User: The target is a thiamine-binding protein domain-containing protein from Thermotogota, possibly just one domain of it, and the binder is a nanobody.

Target: MPKVTVSIKVIPAVEDGRLHEVIDRAIEKISSWGMKYEVGPSNTTVEGEFEEIMDRVKELVRYLEQFAKRFVLQLDIDYKVGGITIEEKVSKYR

Starting nanobody: EVQLVESGGGLVQAGGSLRLSCVASGIILGSSNNAWYRQPPGNERDWVATINGDKTFYADSVKGRFTVSRDNAKNTLYLQMNSLEPEDTATYYCWDNRNDIWGQGTLVTVSS

Folding the sequences together gives this model.
Amino acid sequence: MPKVTVSIKVIPAVEDGRLHEVIDRAIEKISSWGMKYEVGPSNTTVEGEFEEIMDRVKELVRYLEQFAKRFVLQLDIDYKVGGITIEEKVSKYR
Amino acid sequence: EVQLVESGGGLVQAGGSLRLSCVASGIILGSSNNAWYRQPPGNERDWVATINGDKTFYADSVKGRFTVSRDNAKNTLYLQMNSLEPEDTATYYCWDNRNDIWGQGTLVTVSS
Repeated sequence: MPKVTVSIKVIPAVEDGRLHEVIDRAIEKISSWGMKYEVGPSNTTVEGEFEEIMDRVKELVRYLEQFAKRFVLQLDIDYKVGGITIEEKVSKYR
Repeated sequence: EVQLVESGGGLVQAGGSLRLSCVASGIILGSSNNAWYRQPPGNERDWVATINGDKTFYADSVKGRFTVSRDNAKNTLYLQMNSLEPEDTATYYCWDNRNDIWGQGTLVTVSS
């Protein structure tokens, strides 16, 4: 299975004072997956096998229920036959 | 080439303590997020702890008992394990996020 990247943006429906709390919890969970990830200003990008990432995304949704009654989860899936990595996408700008 | 080498595992009685080390070569740990994972016998690899800059995160099962830290001068990641339980028996692995590399593991056995 090819490696892909999935960018994950969590938009919690909470009071402003709690927004960063919920986002920090999401990053904590993503950091536990053992997959390469990069925290950006607007989202967190994960690199791994597509099916595994999607299973972990379901896990993330269930985890976030503890902290927010409603949230939007936006996913950008960058899928390339044969695979694509974070490094491949950004290396020339670094 | 880039390499992570864990050490410090061994046999310890329940209630005891161990400190694991992970020495990196070919990369600088302080420029990356680093983590510890463990694989209990016959089970899948489980996340234990992450250090990301000044922030640390822990699995619920180890929170309050384990401490992850990093010594940038020694290019070494540590896991201090206190109040060890038989359930902590596993091979412990060090992981570097930026390079997506794993060490070879160090076995921790906690006897009752």

Where do they meet?

Expert: The site covers a target helix carrying D24, E28 and S32, the loop from G34 to K36, and the strand holding Y37. The nanobody meets it with all three CDRs and its framework, including its own Y37. Numbering is sequential along each chain, with no antibody scheme. Structures and binding changes alike are computed, not measured, and reflect how a prediction model judges each variant's interface. Each step mutates the parent, meaning the best design so far.

User: What happens with N to L at position 33, K to N at 55 and W to I at 95?

Expert: The variant is predicted to bind much more weakly, with no reliable pose. In the parent, N33 in CDR1 hydrogen-bonds to target Y37, K55 in CDR2 forms a salt bridge with target D24, and W95 in CDR3 lies across target G34 through Y37. A polar group, a charge and a broad ring go together, so no single loss can be blamed.

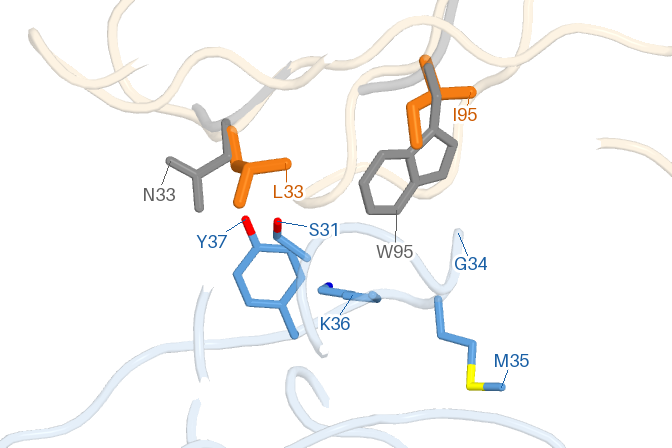
The mutations W to I at 95 and N to L at 33, overlaid on the parent's pose near target G34 through Y37, with old side chains gray, new ones orange and target residues blue. The close-ups each come from a single predicted structure, whose polar contacts are dashed; only those that persist from model to model count as bonds in the text.

User: And N to R at position 97?

Expert: Predicted binding is far weaker, and the pose becomes uncertain. N97 in CDR3 rests against target Y37 and hydrogen-bonds to its backbone. Long, charged arginine probably cannot reproduce the fit of that short amide.

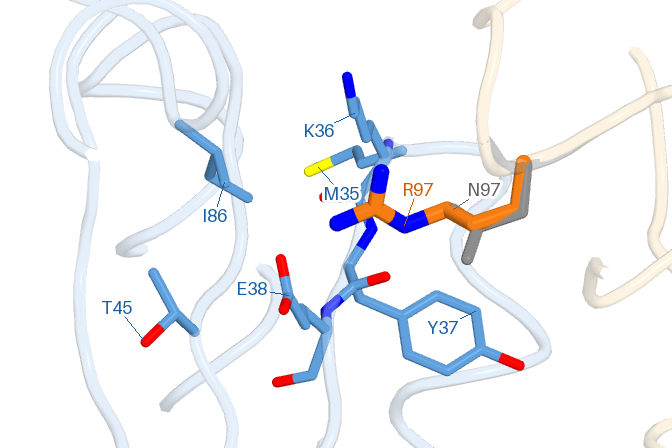
N to R at 97, overlaid on the parent's pose near target K36, Y37 and E38.

User: How about T to I at position 50, F to L at 57 and R to Y at 98?

Expert: This one is predicted to bind more weakly. In the parent's CDR2, T50 grazes target S31 and Y37, and F57 leans on target E28. R98 in CDR3 makes a backbone hydrogen bond to target K36. The variant has no dependable pose to show which mutation hurts.

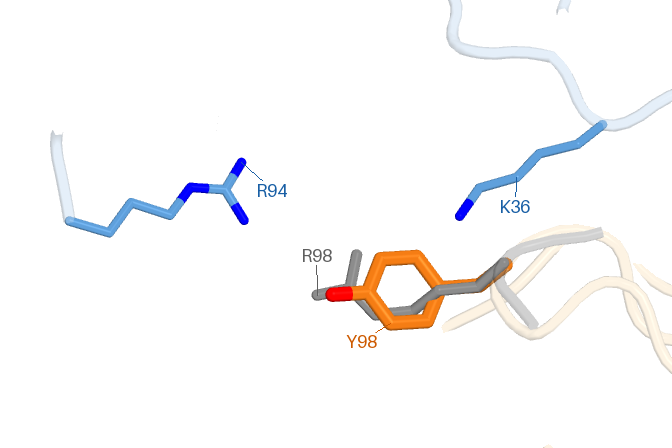
R to Y at 98, with target K36 and R94.

User: What about N to P at position 33, T to I at 56 and Y to H at 58?

Expert: The variant is predicted to bind more tightly and becomes the parent. P33 gives up the hydrogen bond to target Y37 but still rests against it, and the binder's N97 gains contact with target K36. In CDR2, position 56 has no lasting contact and 58 only brushes target E28, before and after. Proline may stiffen CDR1 usefully, though this step cannot separate the three mutations.

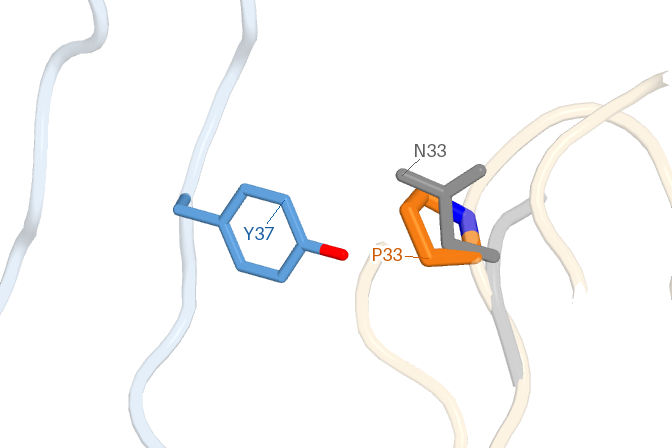
N to P at 33, beside target Y37.

User: What comes of F to W at position 57, H to Y at 58 and D to L at 100?

Expert: Binding is predicted to weaken. W57 extends its reach from target E28 to I27 and S31, the binder's T50 gains a hydrogen bond to S31, and Y58 still only brushes E28. In CDR3, however, L100 loses aspartate's salt bridge with target K3, and W95 loses contact with target K36. Those losses may outweigh the added contacts along the helix.

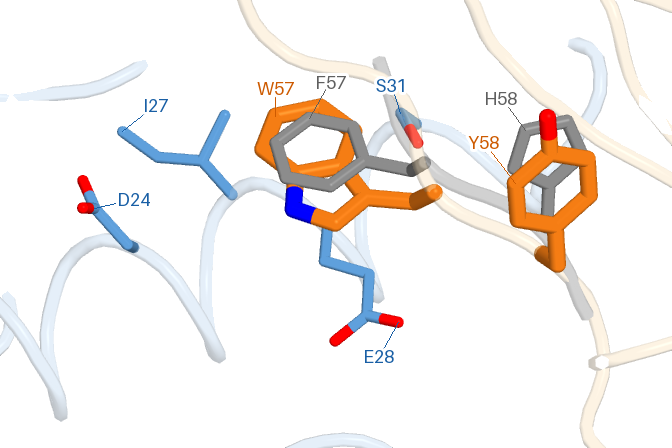
F to W at 57 and H to Y at 58, with target I27, E28 and S31.

User: And N to E at position 97?

Expert: It is predicted to bind much more weakly, without a settled pose. N97 touches target K36 and Y37 and hydrogen-bonds to the Y37 backbone. Glutamate might seem a good partner for the lysine, but it is longer and cannot donate a hydrogen bond. With both charges unfavorable, precise fit seems to matter more.

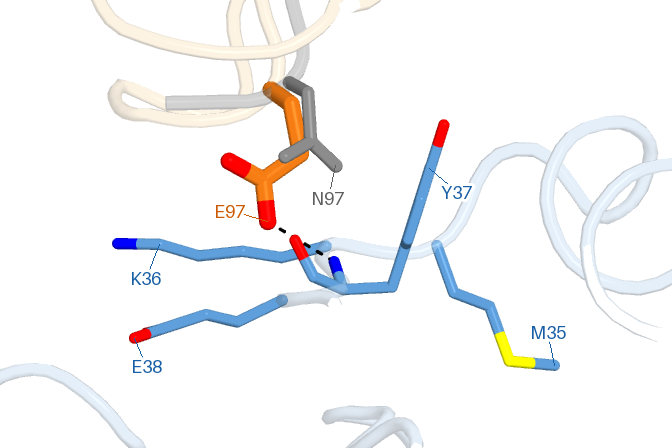
N to E at 97, with target K36, Y37 and E38.

User: What about T to Q at position 50, N to D at 97 and D to N at 100?

Expert: The prediction is much weaker binding, with no trustworthy pose. Q50 is bulkier than the threonine resting on target S31, D97 lacks the amide that bonds to the target Y37 backbone, and N100 lacks the charge that pairs with target K3. Any of these could contribute.

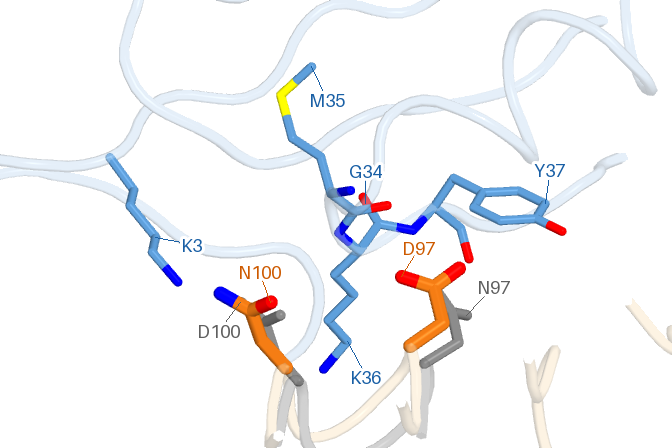
N to D at 97 and D to N at 100, overlaid on the parent's pose near target K3, K36 and Y37.

User: How do F to Y at position 57, N to L at 97 and R to P at 98 fare?

Expert: Together they are predicted to weaken binding greatly, leaving the pose unresolved. Y57 adds a hydroxyl to the ring beside target E28. Leucine's side chain cannot form N97's hydrogen bond, and proline has no backbone NH, which may disrupt position 98's bond to target K36. The CDR3 mutations are plausible causes, though neither is isolated.

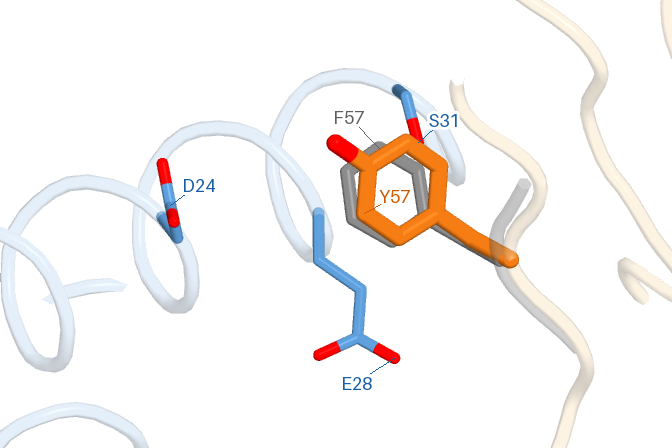
F to Y at 57, overlaid on the parent's pose near target D24, E28 and S31.

User: And P to L at position 33, F to L at 57 and R to D at 98?

Expert: This variant is predicted to bind far more weakly. The parent's residues at these positions touch target Y37, E28 and K36, respectively, but no clear pose shows what replaces those contacts. Leucine at 33 also appears in the first step, which raises some suspicion about it.

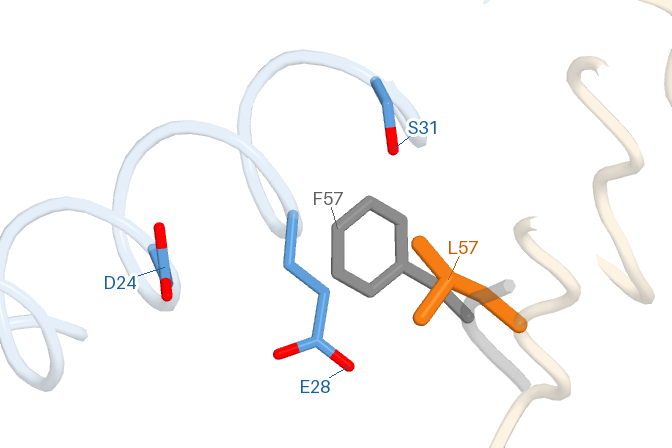
F to L at 57, with target D24, E28 and S31.

User: What does R to D at position 98 do alone?

Expert: Predicted binding is essentially unchanged, so the parent stays. D98 keeps the backbone hydrogen bond to target K36, although the binder's D100 loses contact with that lysine. A bond made through the main chain would explain why reversing the charge matters so little.

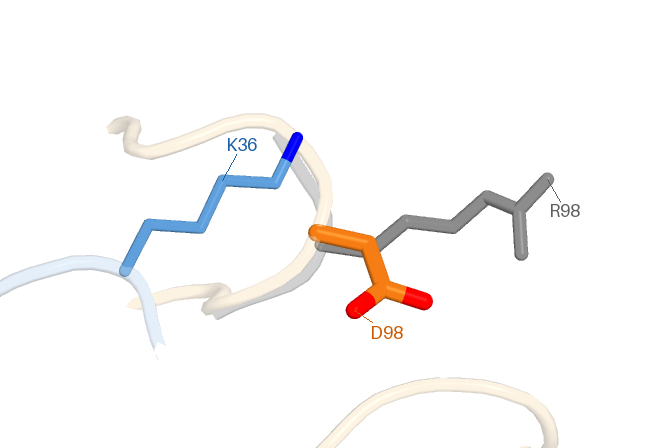
R to D at 98, beside target K36.

User: What about N to M at position 52, F to L at 57 and R to T at 98?

Expert: The variant is predicted to bind about as tightly as the parent and is not kept. In CDR2, M52 settles against target Y37, which asparagine only grazes. L57 still contacts target E28, and T98 keeps the backbone bond. The binder's T50 and N97 lose contact with target S31 and K36, respectively, so gains and losses may cancel.

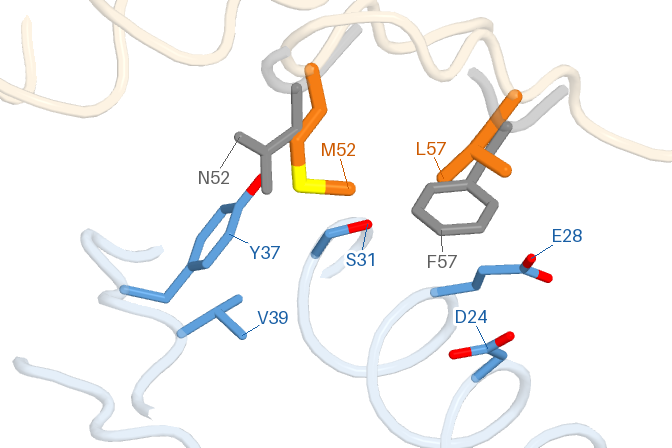
F to L at 57 and N to M at 52, with target E28, Y37 and V39.

User: And T to N at position 50, F to I at 57 and N to D at 97?

Expert: Much weaker binding is predicted, and no convincing pose emerges. The first two mutations reshape side chains lying against target S31 and E28. Aspartate at 97 keeps asparagine's size but loses its hydrogen-bond donor, which may matter beside the target Y37 backbone, although the other mutations cloud the picture.

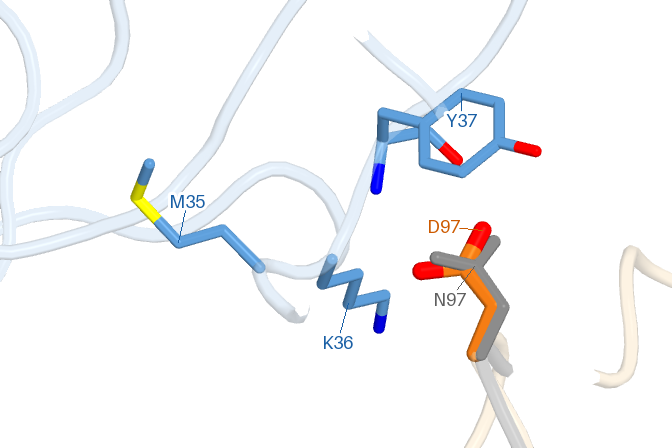
N to D at 97, overlaid on the parent's pose near target M35, K36 and Y37.

User: What happens with W to Y at position 95?

Expert: It is predicted to bind much more weakly, with its placement in doubt. W95 spreads over target G34, M35, K36 and Y37. Glycine leaves the backbone exposed to a flat ring, and tyrosine, though aromatic, is probably too small to cover the same surface.

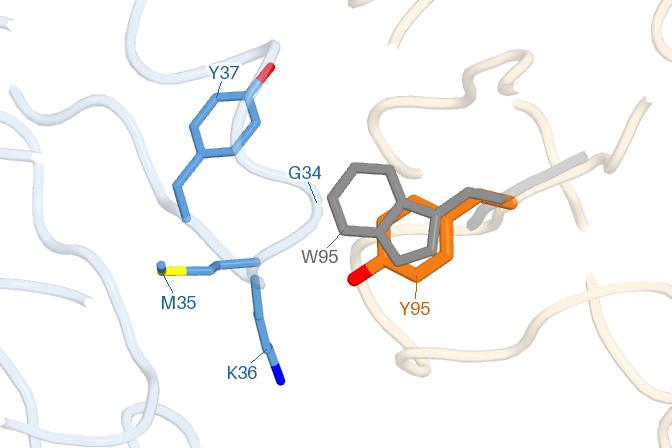
W to Y at 95, with target G34, M35, K36 and Y37.

User: How about P to L at position 33, F to L at 57 and D to E at 100?

Expert: Predicted binding drops sharply, and the pose is unreliable. E100 keeps the charge that pairs with target K3, but its extra length could misplace it near target E47. L57 removes the ring beside target E28, and L33 replaces the proline against target Y37. All three variants with L33 fare poorly, though none isolates it.

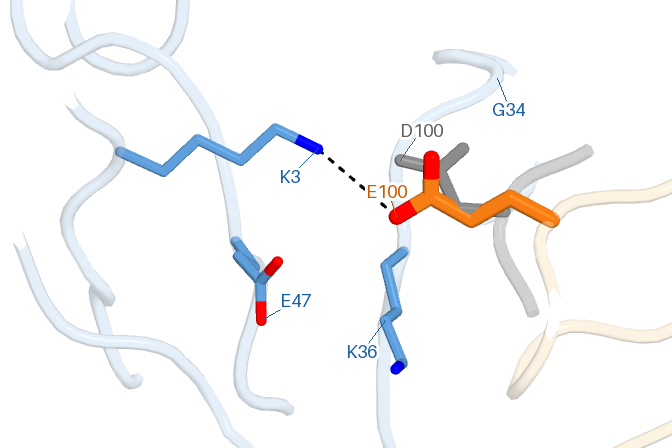
D to E at 100, with target K3, K36 and E47.

User: And F to L at position 57 by itself?

Expert: Binding is predicted to stay about the same, and the parent stands. Leucine still rests on target E28, while the binder's T50 loses contact with target S31 and K55 loses its salt bridge with target D24. Neither that bridge nor a ring at 57 appears essential, which adds to the suspicion on L33.

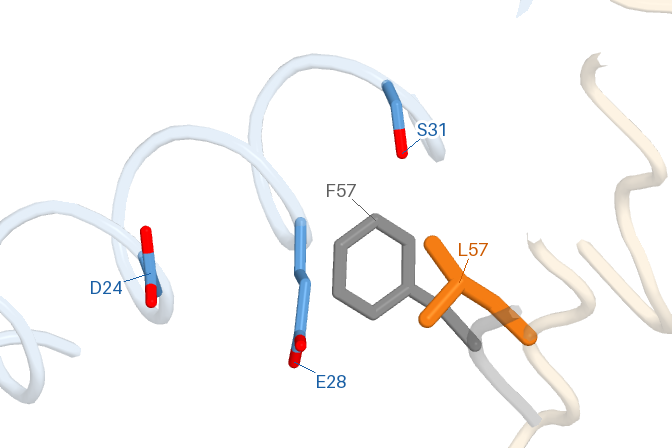
F to L at 57, with target D24, E28 and S31.

User: What about N to L at position 52?

Expert: This variant is predicted to bind more tightly, and it becomes the parent. Asparagine grazes target Y37 and V39, and leucine lightly touches I27 as well. A nonpolar side chain plausibly suits these hydrophobic neighbors, though such faint contacts only partly explain the gain.

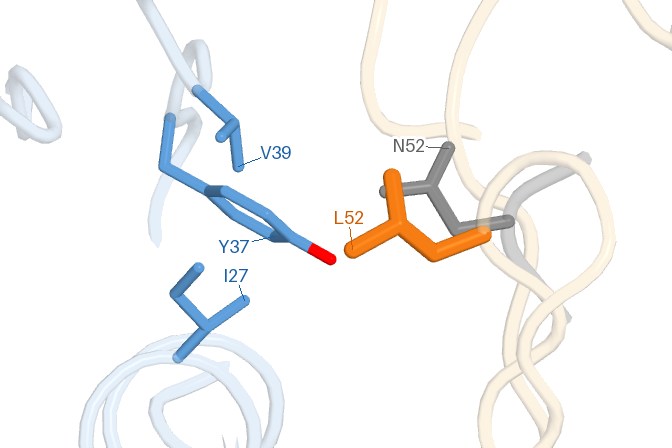
N to L at 52, with target I27, Y37 and V39.

User: And N to M at position 34 with F to Y at 57?

Expert: The pair is predicted to tighten binding, and both are carried forward. Position 34 in CDR1 has no lasting target contact either way, and Y57 leans on target E28 as phenylalanine does. The binder's T50 gains a hydrogen bond to target S31, while its Y37 loses one to the S31 backbone and P33 eases away from target Y37. A small shift in seating may help, but neither mutation can be credited alone.

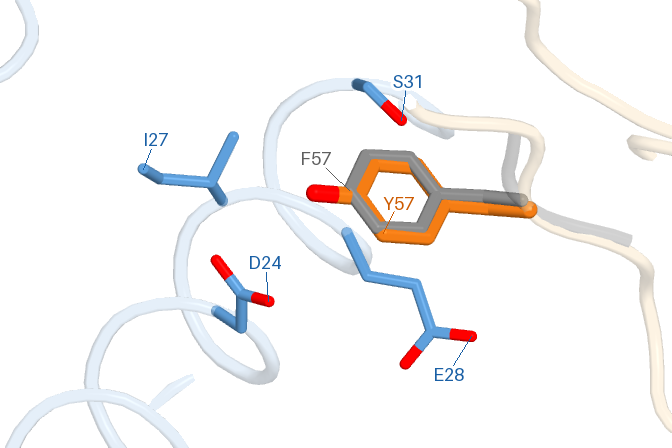
F to Y at 57, with target D24, I27, E28 and S31.

User: What does P to N at position 33 do?

Expert: It is predicted to bind more weakly. Both residues only skim target Y37, and asparagine does not recover its starting hydrogen bond. Contacts do not explain the difference, so proline may help by shaping CDR1.

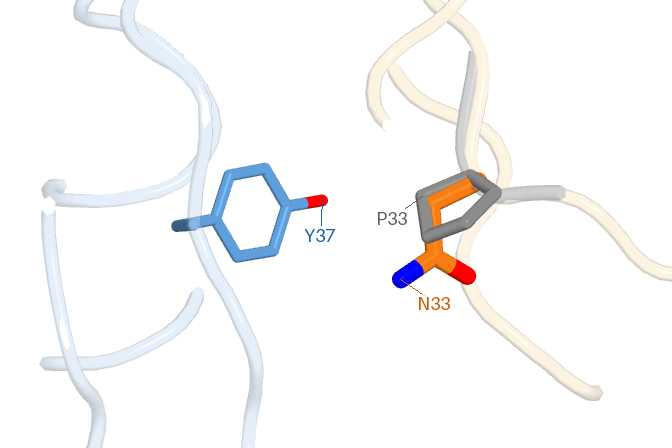
P to N at 33, beside target Y37.

User: And P to S at position 33, T to S at 50 and Y to L at 57?

Expert: The variant is predicted to bind far more weakly. S33 gains a hydrogen bond to target Y37, but S50 loses both of threonine's hydrogen bonds to target S31. L57 stays on target E28, the binder's K55 switches from target D24 to E28, and its Y37 loses contact with target S32. Losing the proline and loosening the hold on the helix may both contribute.

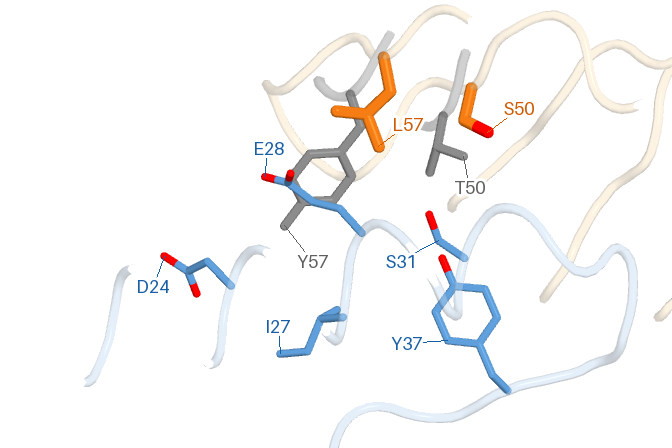
Y to L at 57 and T to S at 50, with target D24, E28, S31 and Y37.

User: Which design comes out best?

Expert: The parent carrying P33, M34, L52, I56, Y57 and H58. It is predicted to bind much more tightly than the start, with a confidently modelled interface.

Final nanobody: EVQLVESGGGLVQAGGSLRLSCVASGIILGSSPMAWYRQPPGNERDWVATILGDKIYHADSVKGRFTVSRDNAKNTLYLQMNSLEPEDTATYYCWDNRNDIWGQGTLVTVSS

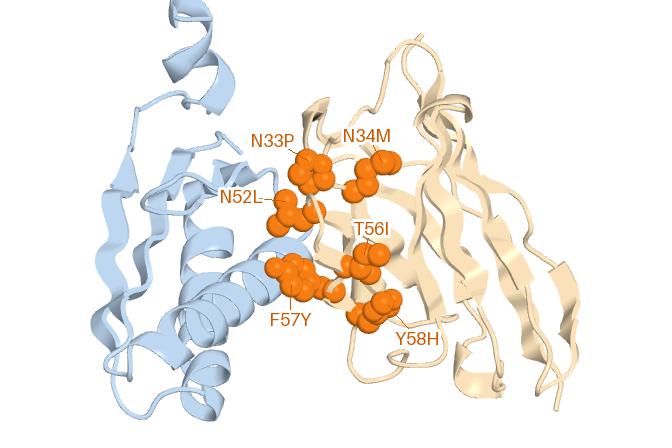
The final complex, with the target pale blue, the nanobody pale orange and side chains that differ from the start as orange spheres.

User: So what does this target want from a binder?

Expert: The predictions favor keeping CDR3 fitted to the target's loop and strand, with W95's broad ring over G34 through Y37 and N97's short amide against the Y37 backbone. They also favor keeping D100 near target K3, though it is never mutated alone. Position 98 bonds through its backbone and accepts arginine, aspartate or threonine.

In CDR2, the predictions favor nonpolar leucine at 52, which ends up against target Y37, and threonine at 50 bonding to target S31. Position 57 covers target E28 with tyrosine in the best design, but tolerates phenylalanine or leucine. K55 pairs with target D24, and the framework's Y37, W47 and W102 meet target S32 and G34, though those three are untested. In CDR1, proline at 33 is favored over asparagine.

The clearest things to avoid are a smaller ring at 95 and a long, charged side chain at 97. Leucine at 33 and replacements for T50 are also suspect, on evidence from combined mutations only.